An antibody Fv against a bacterial ATP synthase delta/epsilon subunit

The starting design was an antibody Fv set against the strands of a bacterial ATP synthase F1 complex delta/epsilon subunit N-terminal domain-containing protein. All structures and binding effects described here were computed, not observed.

Target sequence: MKLSIIDTEKTTTHTVNWVELNTPVGNMVIQEKHAPIVVELAPQQELLFELKNGEKQSITIVQGVAHVTREEVKILLPLAL

Starting design: VH: QVQLVQSGAEVKKPGSSVKVSCKASGGVSLSSYVSWVRQAPGQGLEWMGWIDPYKGKTNYAQKFQGRVIITADESSNTAYMELNSLKSEDTAVYYCAKFMNFLVTSGYPGPTGGLYIWGQGTMVTVSS VL: DIVLTQTPLSLPVSLGDQASISCRSSQSVVDSDGDTLLHWYLQKPGQSPKLLIYKVSNRFSGVPDRFSGSGSGTDFTLKISRVEAEDLGVYFCSQQDSDYRLTFGAGTKLELK

Folding the sequences together gives this model.
Amino acid sequence: MKLSIIDTEKTTTHTVNWVELNTPVGNMVIQEKHAPIVVELAPQQELLFELKNGEKQSITIVQGVAHVTREEVKILLPLAL
Amino acid sequence: QVQLVQSGAEVKKPGSSVKVSCKASGGVSLSSYVSWVRQAPGQGLEWMGWIDPYKGKTNYAQKFQGRVIITADESSNTAYMELNSLKSEDTAVYYCAKFMNFLVTSGYPGPTGGLYIWGQGTMVTVSS
Amino acid sequence: DIVLTQTPLSLPVSLGDQASISCRSSQSVVDSDGDTLLHWYLQKPGQSPKLLIYKVSNRFSGVPDRFSGSGSGTDFTLKISRVEAEDLGVYFCSQQDSDYRLTFGAGTKLELK
């Protein structure tokens, strides 16, 4: 599954097994072929993901929206700077 | 909700070793950099080192190089700090803490934010 | 290692005063991405440190807007516009270098007159 992290300046792409989203109403795990959804991310919470090689990583999301399709997850960051 | 929980206080003799544990829970992952910081009584904060748990990569403060060993067990979501050849001046509260991670130019997370989650601290007393 | 020099080491105040704490680095703390990795913490007695400000001027979640950070190059300042009792404690600045090694300032004790 493709994970794209998009700000106003650049797009960073990873191939991942899953993504864990933290939302104001709880966390949720996204895997390939998840039903499409758009969700606001909880501010200053971790975005967790597992790279295809099994490496788990986390990134702090100050503010953002997740746009999930069946093939990819896009993390939209409203401000670069 | 989000917590780093450390092992209990220890009393050690000079020349011995101590191993402090730090377990993450409540949605915090040790899959990204964990830092260790100590504070002697009435003193400031002193960084000891960090680990990237997946890669096993460590970085130690020069003062502790050769005496500190930082490890992680990803399966138990626990990091460890071992300090060897203890002296009385090693009497301190030892903290584990996690960075806010941000994307760096490589496209991967780097520990470029502040330490935003801290353990409760572990008092280690070294006395004869 | 980069040395952080905090001034003053002790800052006596009355409640409602403005407070200003300085942190000076021995060299530039700007990384290769143009980010300045300078942060501020408050430690209250018997507690772990708490993050206040990250990357010079960004308030961490739940930090009141009476706290502000500023600076560039080697000179940085934390300001509290109106000191409250809950703001008393020891303030530390920190930085990461290009290898993400940390150093801390010696601390500034904010205390009542």

Numbering ran sequentially along each chain rather than by an antibody scheme. Heavy-chain CDR-H3 lay along target residues Gln57 to Thr60, with Asn101 pairing backbone to backbone with target Thr60, and also reached target Ile5, His14 and Leu51. CDR-H1 and CDR-H2 met the target stretch from Gly54 to Ser58, while light-chain CDR-L2 rested against target Gln44. Each round applied swaps to the best design so far, the parent sequence.

In round 1, heavy-chain p.Tyr116Ile + light-chain p.Ser61Ala was predicted to hinder binding. Tyr116 had hydrogen-bonded to target Glu46, and Ser61 had met target Gln44 through packing and a backbone hydrogen bond. The variant could not be placed reliably. Both swaps removed a hydroxyl beside polar target residues, but their effects were not separable.

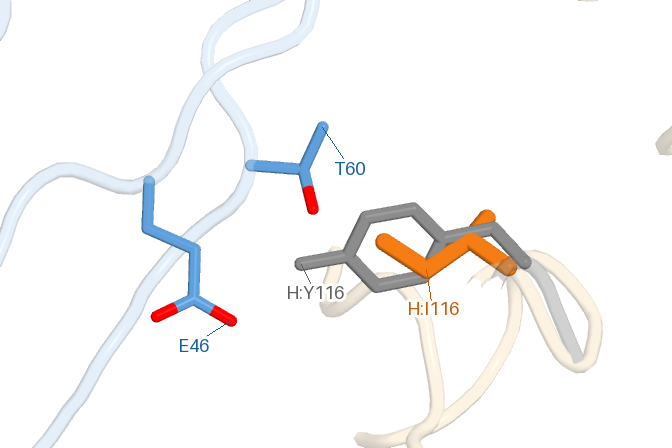
Heavy-chain p.Tyr116Ile overlaid on the parent pose near target Glu46 and Thr60, with the old side chain gray, the new one orange and target residues blue. Throughout, dashed lines are the polar contacts of just the one model drawn; only those that persist from model to model count as bonds in the text.

The computed call for round 2, heavy-chain p.Phe102Asn + light-chain p.Phe60Ser, was a loss. The two rings had rested on target Val62 and Gln44, respectively, and no dependable pose emerged without them. Smaller polar side chains probably covered these surfaces less well.

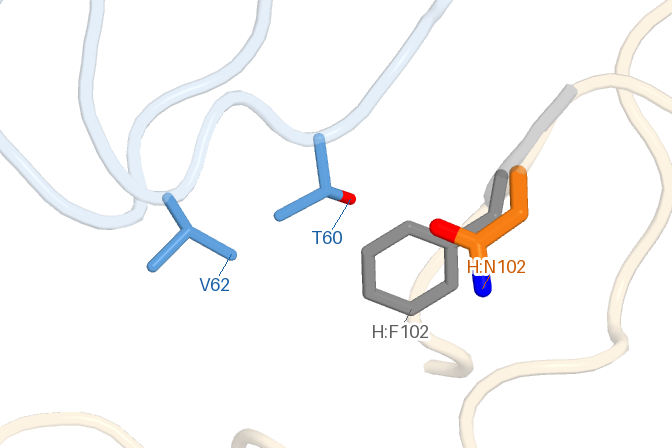
Heavy-chain p.Phe102Asn with target Thr60 and Val62.

The binder bearing heavy-chain p.Tyr54Ser, in round 3, was expected to stick to the target far better than the parent sequence. In CDR-H2, tyrosine had lain against target Gly54 and Glu55, whereas serine only grazed Glu55, Lys56 and Gln57. Those contacts alone did not explain the gain, although a smaller residue may have let the loop settle more easily. The swap was carried forward.

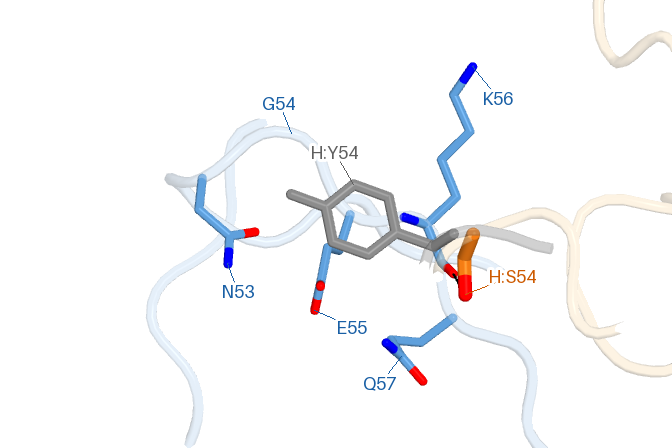
Heavy-chain p.Tyr54Ser beside target Asn53 to Gln57.

In round 4, heavy-chain p.Ser54His + p.Leu103Val + p.Gly107Thr hindered predicted binding severely, leaving no credible pose. Leu103 had sat against target Ile5, Thr12 and Ile59, and the Gly107 backbone had hydrogen-bonded to target His14. Valine may have fallen short of that largely hydrophobic patch, threonine may have strained the loop, and histidine returned a ring to position 54.

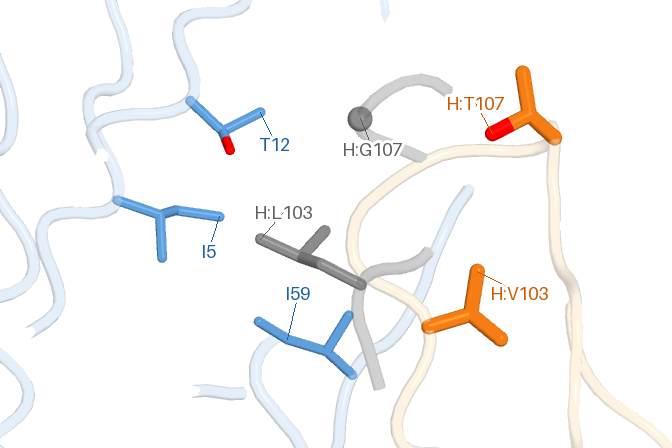
Heavy-chain p.Leu103Val + p.Gly107Thr with target Ile5, Thr12 and Ile59.

For round 5, heavy-chain p.Leu103Arg + p.Gly107Ser + p.Tyr108Thr, the modelled call was a large loss, with the binder's position unresolved. Arginine brought charge to the patch leucine had covered, serine replaced the flexible glycine, and threonine lacked the ring that had lain against target His14 and Leu51. Any of these could have unseated CDR-H3.

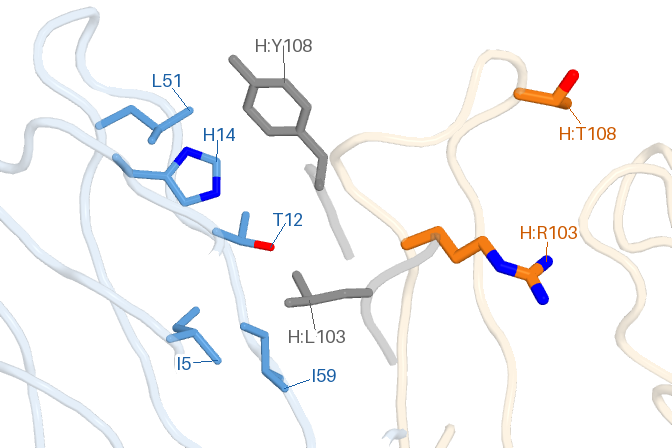
Heavy-chain p.Leu103Arg + p.Tyr108Thr overlaid on the parent pose near target Ile5, Thr12, His14, Leu51 and Ile59.

With heavy-chain p.Gly27Pro + light-chain p.Tyr54Thr, the round 6 binder was predicted to hold the target better than the parent sequence. In CDR-H1, glycine had only brushed target Asn22, Glu46 and Leu48, while proline rested on Asn22 and may have stiffened the loop. The light-chain framework swap gave up faint contacts with target Gln44 and Val62. Elsewhere, heavy-chain Tyr116 settled against target Gln44 and Thr60, and light-chain Lys55 gained a hydrogen bond to the backbone of target Leu81. Both swaps were kept, with neither tested alone.

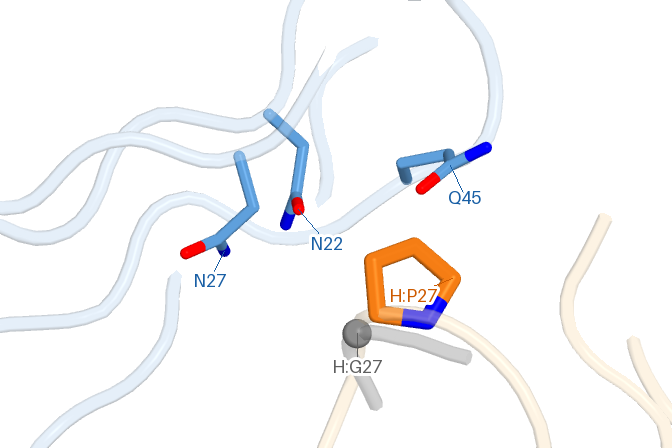
Heavy-chain p.Gly27Pro with target Asn22, Asn27 and Gln45.

In round 7, heavy-chain p.Lys55Arg + p.Val104Pro was computed to hinder binding greatly, and the variant had no trustworthy placement. Lys55 had only skimmed target Glu55 and Gln57, and Val104 had no lasting contact, so lost contacts explained little. Arginine preserved the charge, while proline may have distorted the CDR-H3 backbone.

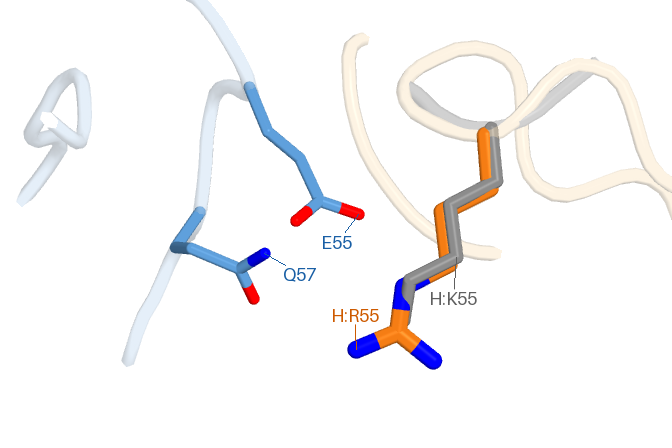
Heavy-chain p.Lys55Arg overlaid on the parent pose near target Glu55 and Gln57.

Round 8 combined heavy-chain p.Pro27Gly + p.Lys55Arg + p.Val104Pro, and the predicted call was a large loss, again without a dependable pose. Glycine removed the ring that had met target Asn22. Because the other two swaps had already fared badly together, this revealed little about position 27.

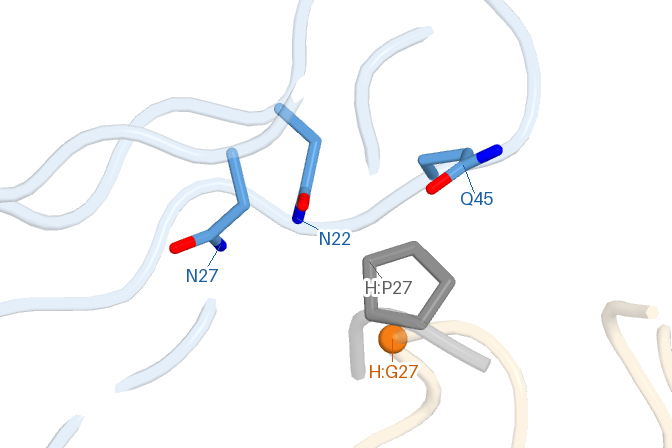
Heavy-chain p.Pro27Gly overlaid on the parent pose near target Asn22, Asn27 and Gln45.

The round 9 binder, bearing heavy-chain p.Ser31Asp, was expected to stick far worse than the parent sequence. This CDR-H1 serine had made light contact with target Leu48, Lys56 and Ser58, and the variant could not be positioned with confidence. Despite the nearby lysine, a carboxylate may have been costly to bury beside target Leu48 and close to acidic Glu46.

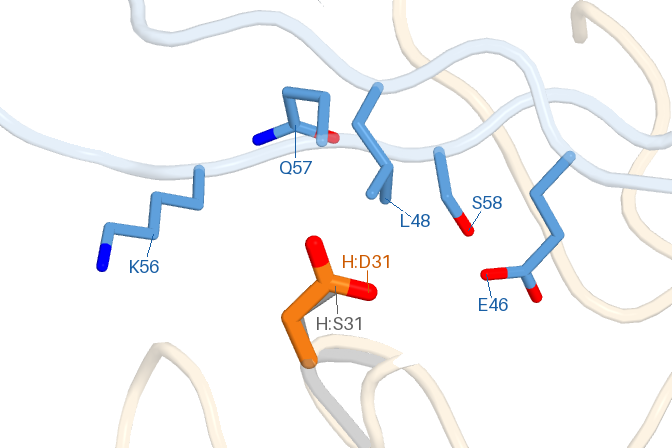
Heavy-chain p.Ser31Asp overlaid on the parent pose near target Glu46, Leu48 and Lys56 to Ser58.

In round 10, heavy-chain p.Pro27Gly + p.Lys55Arg + p.Pro109Ile sharply hindered modelled binding. Pro109 had nestled against target Phe49, Gln57, Ser58 and Ile59, but the binder shifted and isoleucine met target Val25 to Met28 instead. Heavy-chain Gly107 and Tyr108 lost target His14, and Tyr108 also lost Leu51. Gly27 merely grazed target Glu46 and Leu48, and Arg55 found no stable partner. Proline at 109 may have held CDR-H3 in register.

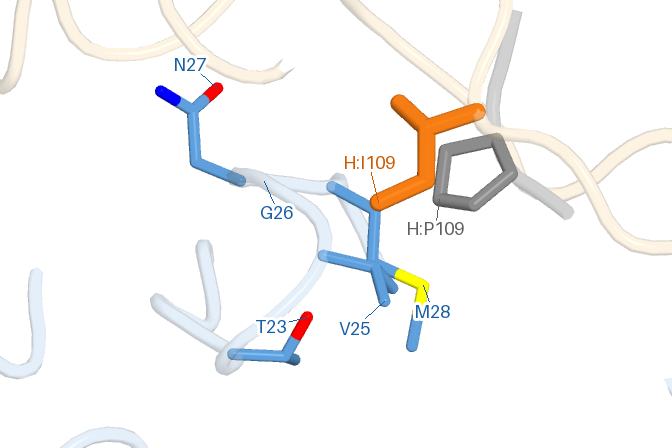
Heavy-chain p.Pro109Ile with target Thr23 and Val25 to Met28, the old binder overlaid on the new pose.

The computed call for heavy-chain p.Pro27Gly + p.Ser31Phe + p.Ser32Pro, in round 11, was a large loss, and no reliable pose was found. Besides giving up the contact with target Asn22, the swaps put a bulky ring and a rigid proline where two serines had lightly flanked target Ser58. CDR-H1 may have been crowded or bent.

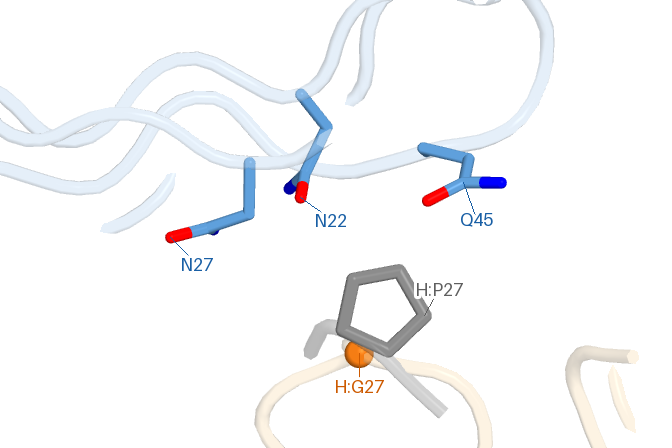
Heavy-chain p.Pro27Gly overlaid on the parent pose beside target Asn22, Asn27 and Gln45.

Bearing heavy-chain p.Lys57Thr + p.Pro109Ile, the round 12 binder was predicted to attach far less well than the parent sequence, and its placement was uncertain. Lys57 in CDR-H2 had no persistent target contact, so suspicion fell on the loss of proline against target Phe49 and Gln57 to Ile59, consistent with round 10.

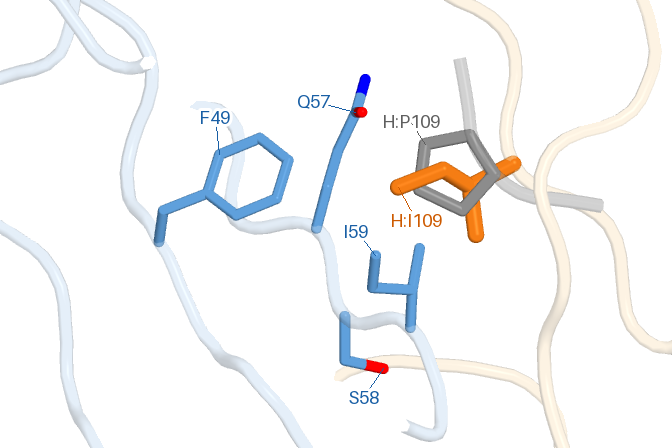
Heavy-chain p.Pro109Ile with target Phe49 and Gln57 to Ile59.

In round 13, heavy-chain p.Ser54Trp + p.Asn101Leu + p.Tyr116Glu was expected to hinder binding severely, and yielded no convincing pose. In the parent sequence, Ser54 now hydrogen-bonded to the backbone of target Lys56, Asn101 paired with target Thr60, and Tyr116 covered target Gln44 and Thr60. Tryptophan added bulk, leucine removed a polar side chain at the strand pairing, and glutamate brought negative charge near target Glu46. Each was a plausible cause.

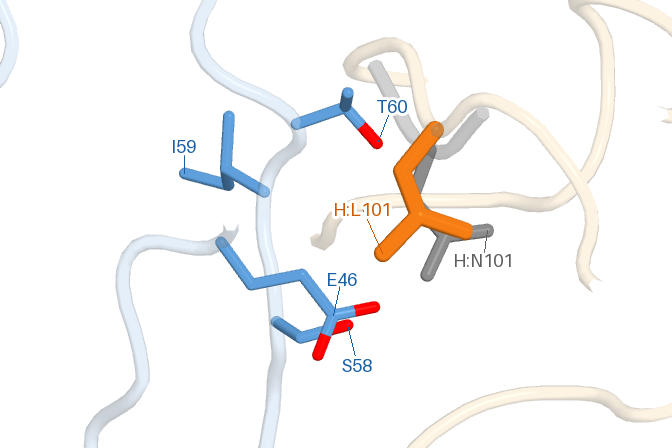
Heavy-chain p.Asn101Leu overlaid on the parent pose near target Glu46 and Ser58 to Thr60.

For round 14, heavy-chain p.Asp52Tyr + p.Lys57Thr + light-chain p.Asn58His, the predicted call was a gain. Asp52 in CDR-H2 had lacked a steady partner, whereas the longer tyrosine hydrogen-bonded to target Gln57 and the backbone of Lys56. Thr57 remained free of lasting contact, light-chain His58 lay against target Leu81 as asparagine had, and heavy-chain Tyr116 lost target Gln44. The new hydrogen bonds were the likeliest explanation, though no variant isolated them. All three swaps were carried forward.

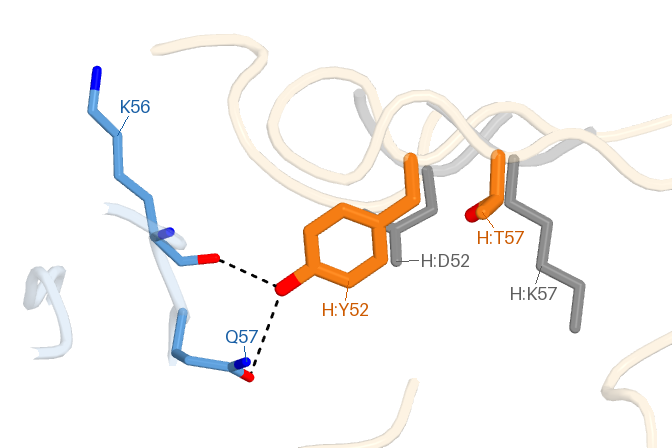
Heavy-chain p.Asp52Tyr + p.Lys57Thr with target Lys56 and Gln57.

The round 15 binder, with heavy-chain p.Pro27Gly + p.Val104Gly + p.Tyr108Arg, was modelled as sticking far worse than the parent sequence and had no well-defined pose. The swaps removed the rings that had met target Asn22, His14 and Leu51. Arginine was probably a poor partner for that leucine, and two added glycines may have loosened the loops.

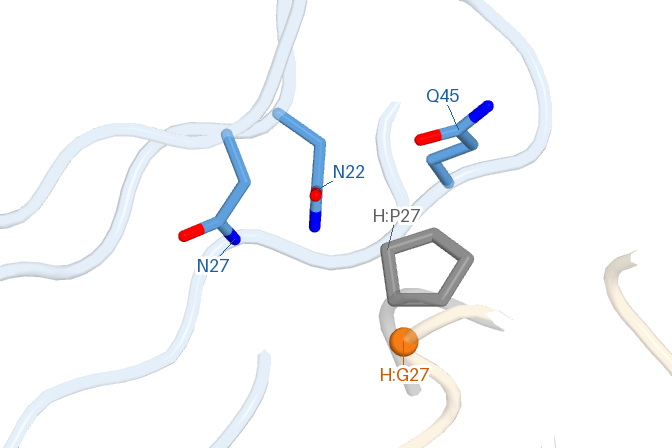
Heavy-chain p.Pro27Gly overlaid on the parent pose with target Asn22, Asn27 and Gln45.

In round 16, heavy-chain p.Lys55Tyr was predicted to hinder binding. By then, Lys55 formed a salt bridge with target Glu55. Tyrosine still lay against that glutamate and hydrogen-bonded to it, but offered no charge, and the salt bridge between heavy-chain framework Glu74 and target Lys56 also disappeared. One hydrogen bond apparently did not replace two ion pairs.

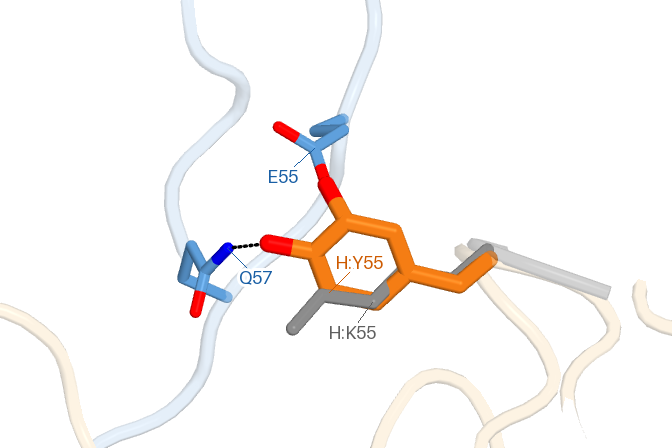
Heavy-chain p.Lys55Tyr with target Glu55 and Gln57.

The best design overall came from round 14, with a confidently modelled interface and far better predicted binding than the start. It carried heavy-chain p.Gly27Pro + p.Asp52Tyr + p.Tyr54Ser + p.Lys57Thr and light-chain p.Tyr54Thr + p.Asn58His.

Final design: VH: QVQLVQSGAEVKKPGSSVKVSCKASGPVSLSSYVSWVRQAPGQGLEWMGWIYPSKGTTNYAQKFQGRVIITADESSNTAYMELNSLKSEDTAVYYCAKFMNFLVTSGYPGPTGGLYIWGQGTMVTVSS VL: DIVLTQTPLSLPVSLGDQASISCRSSQSVVDSDGDTLLHWYLQKPGQSPKLLITKVSHRFSGVPDRFSGSGSGTDFTLKISRVEAEDLGVYFCSQQDSDYRLTFGAGTKLELK

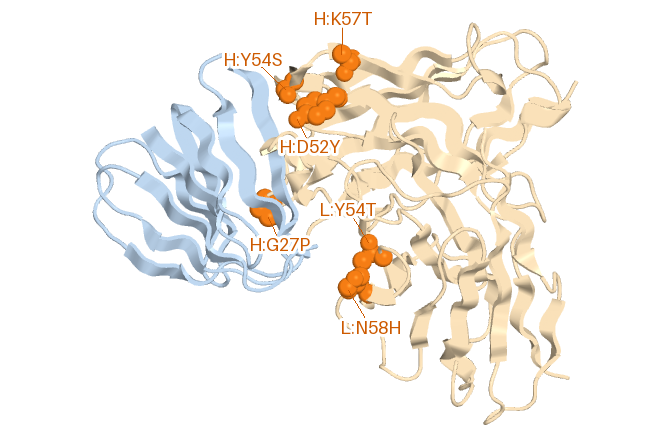
The whole final complex, with the target pale blue, the binder pale orange and side chains that differ from the start as orange spheres.

The predictions favored an intact heavy-chain CDR-H3: polar Asn101 along target Ser58 and Thr60, hydrophobic Phe102 and Leu103 over Val62 and the Ile5 patch, Gly107 and aromatic Tyr108 at His14, and Pro109 against Phe49 and Ile59. At target Glu55 to Ser58, they favored small heavy-chain serines at 31, 32 and 54, a hydrogen-bonding Tyr52, and complementary charges from Lys55 and Glu74. Heavy-chain Pro27, Lys98 and Tyr116 met target Asn22, Glu46 and Thr60, respectively, while light-chain CDR-L2 covered target Gln44 and Leu81.

Single swaps argued against heavy-chain aspartate at 31 and tyrosine at 54 or 55. Less certainly, since those swaps came in groups, the predictions disfavored shrinking or charging the hydrophobic contacts of CDR-H3, or moving glycine and proline into or out of that loop.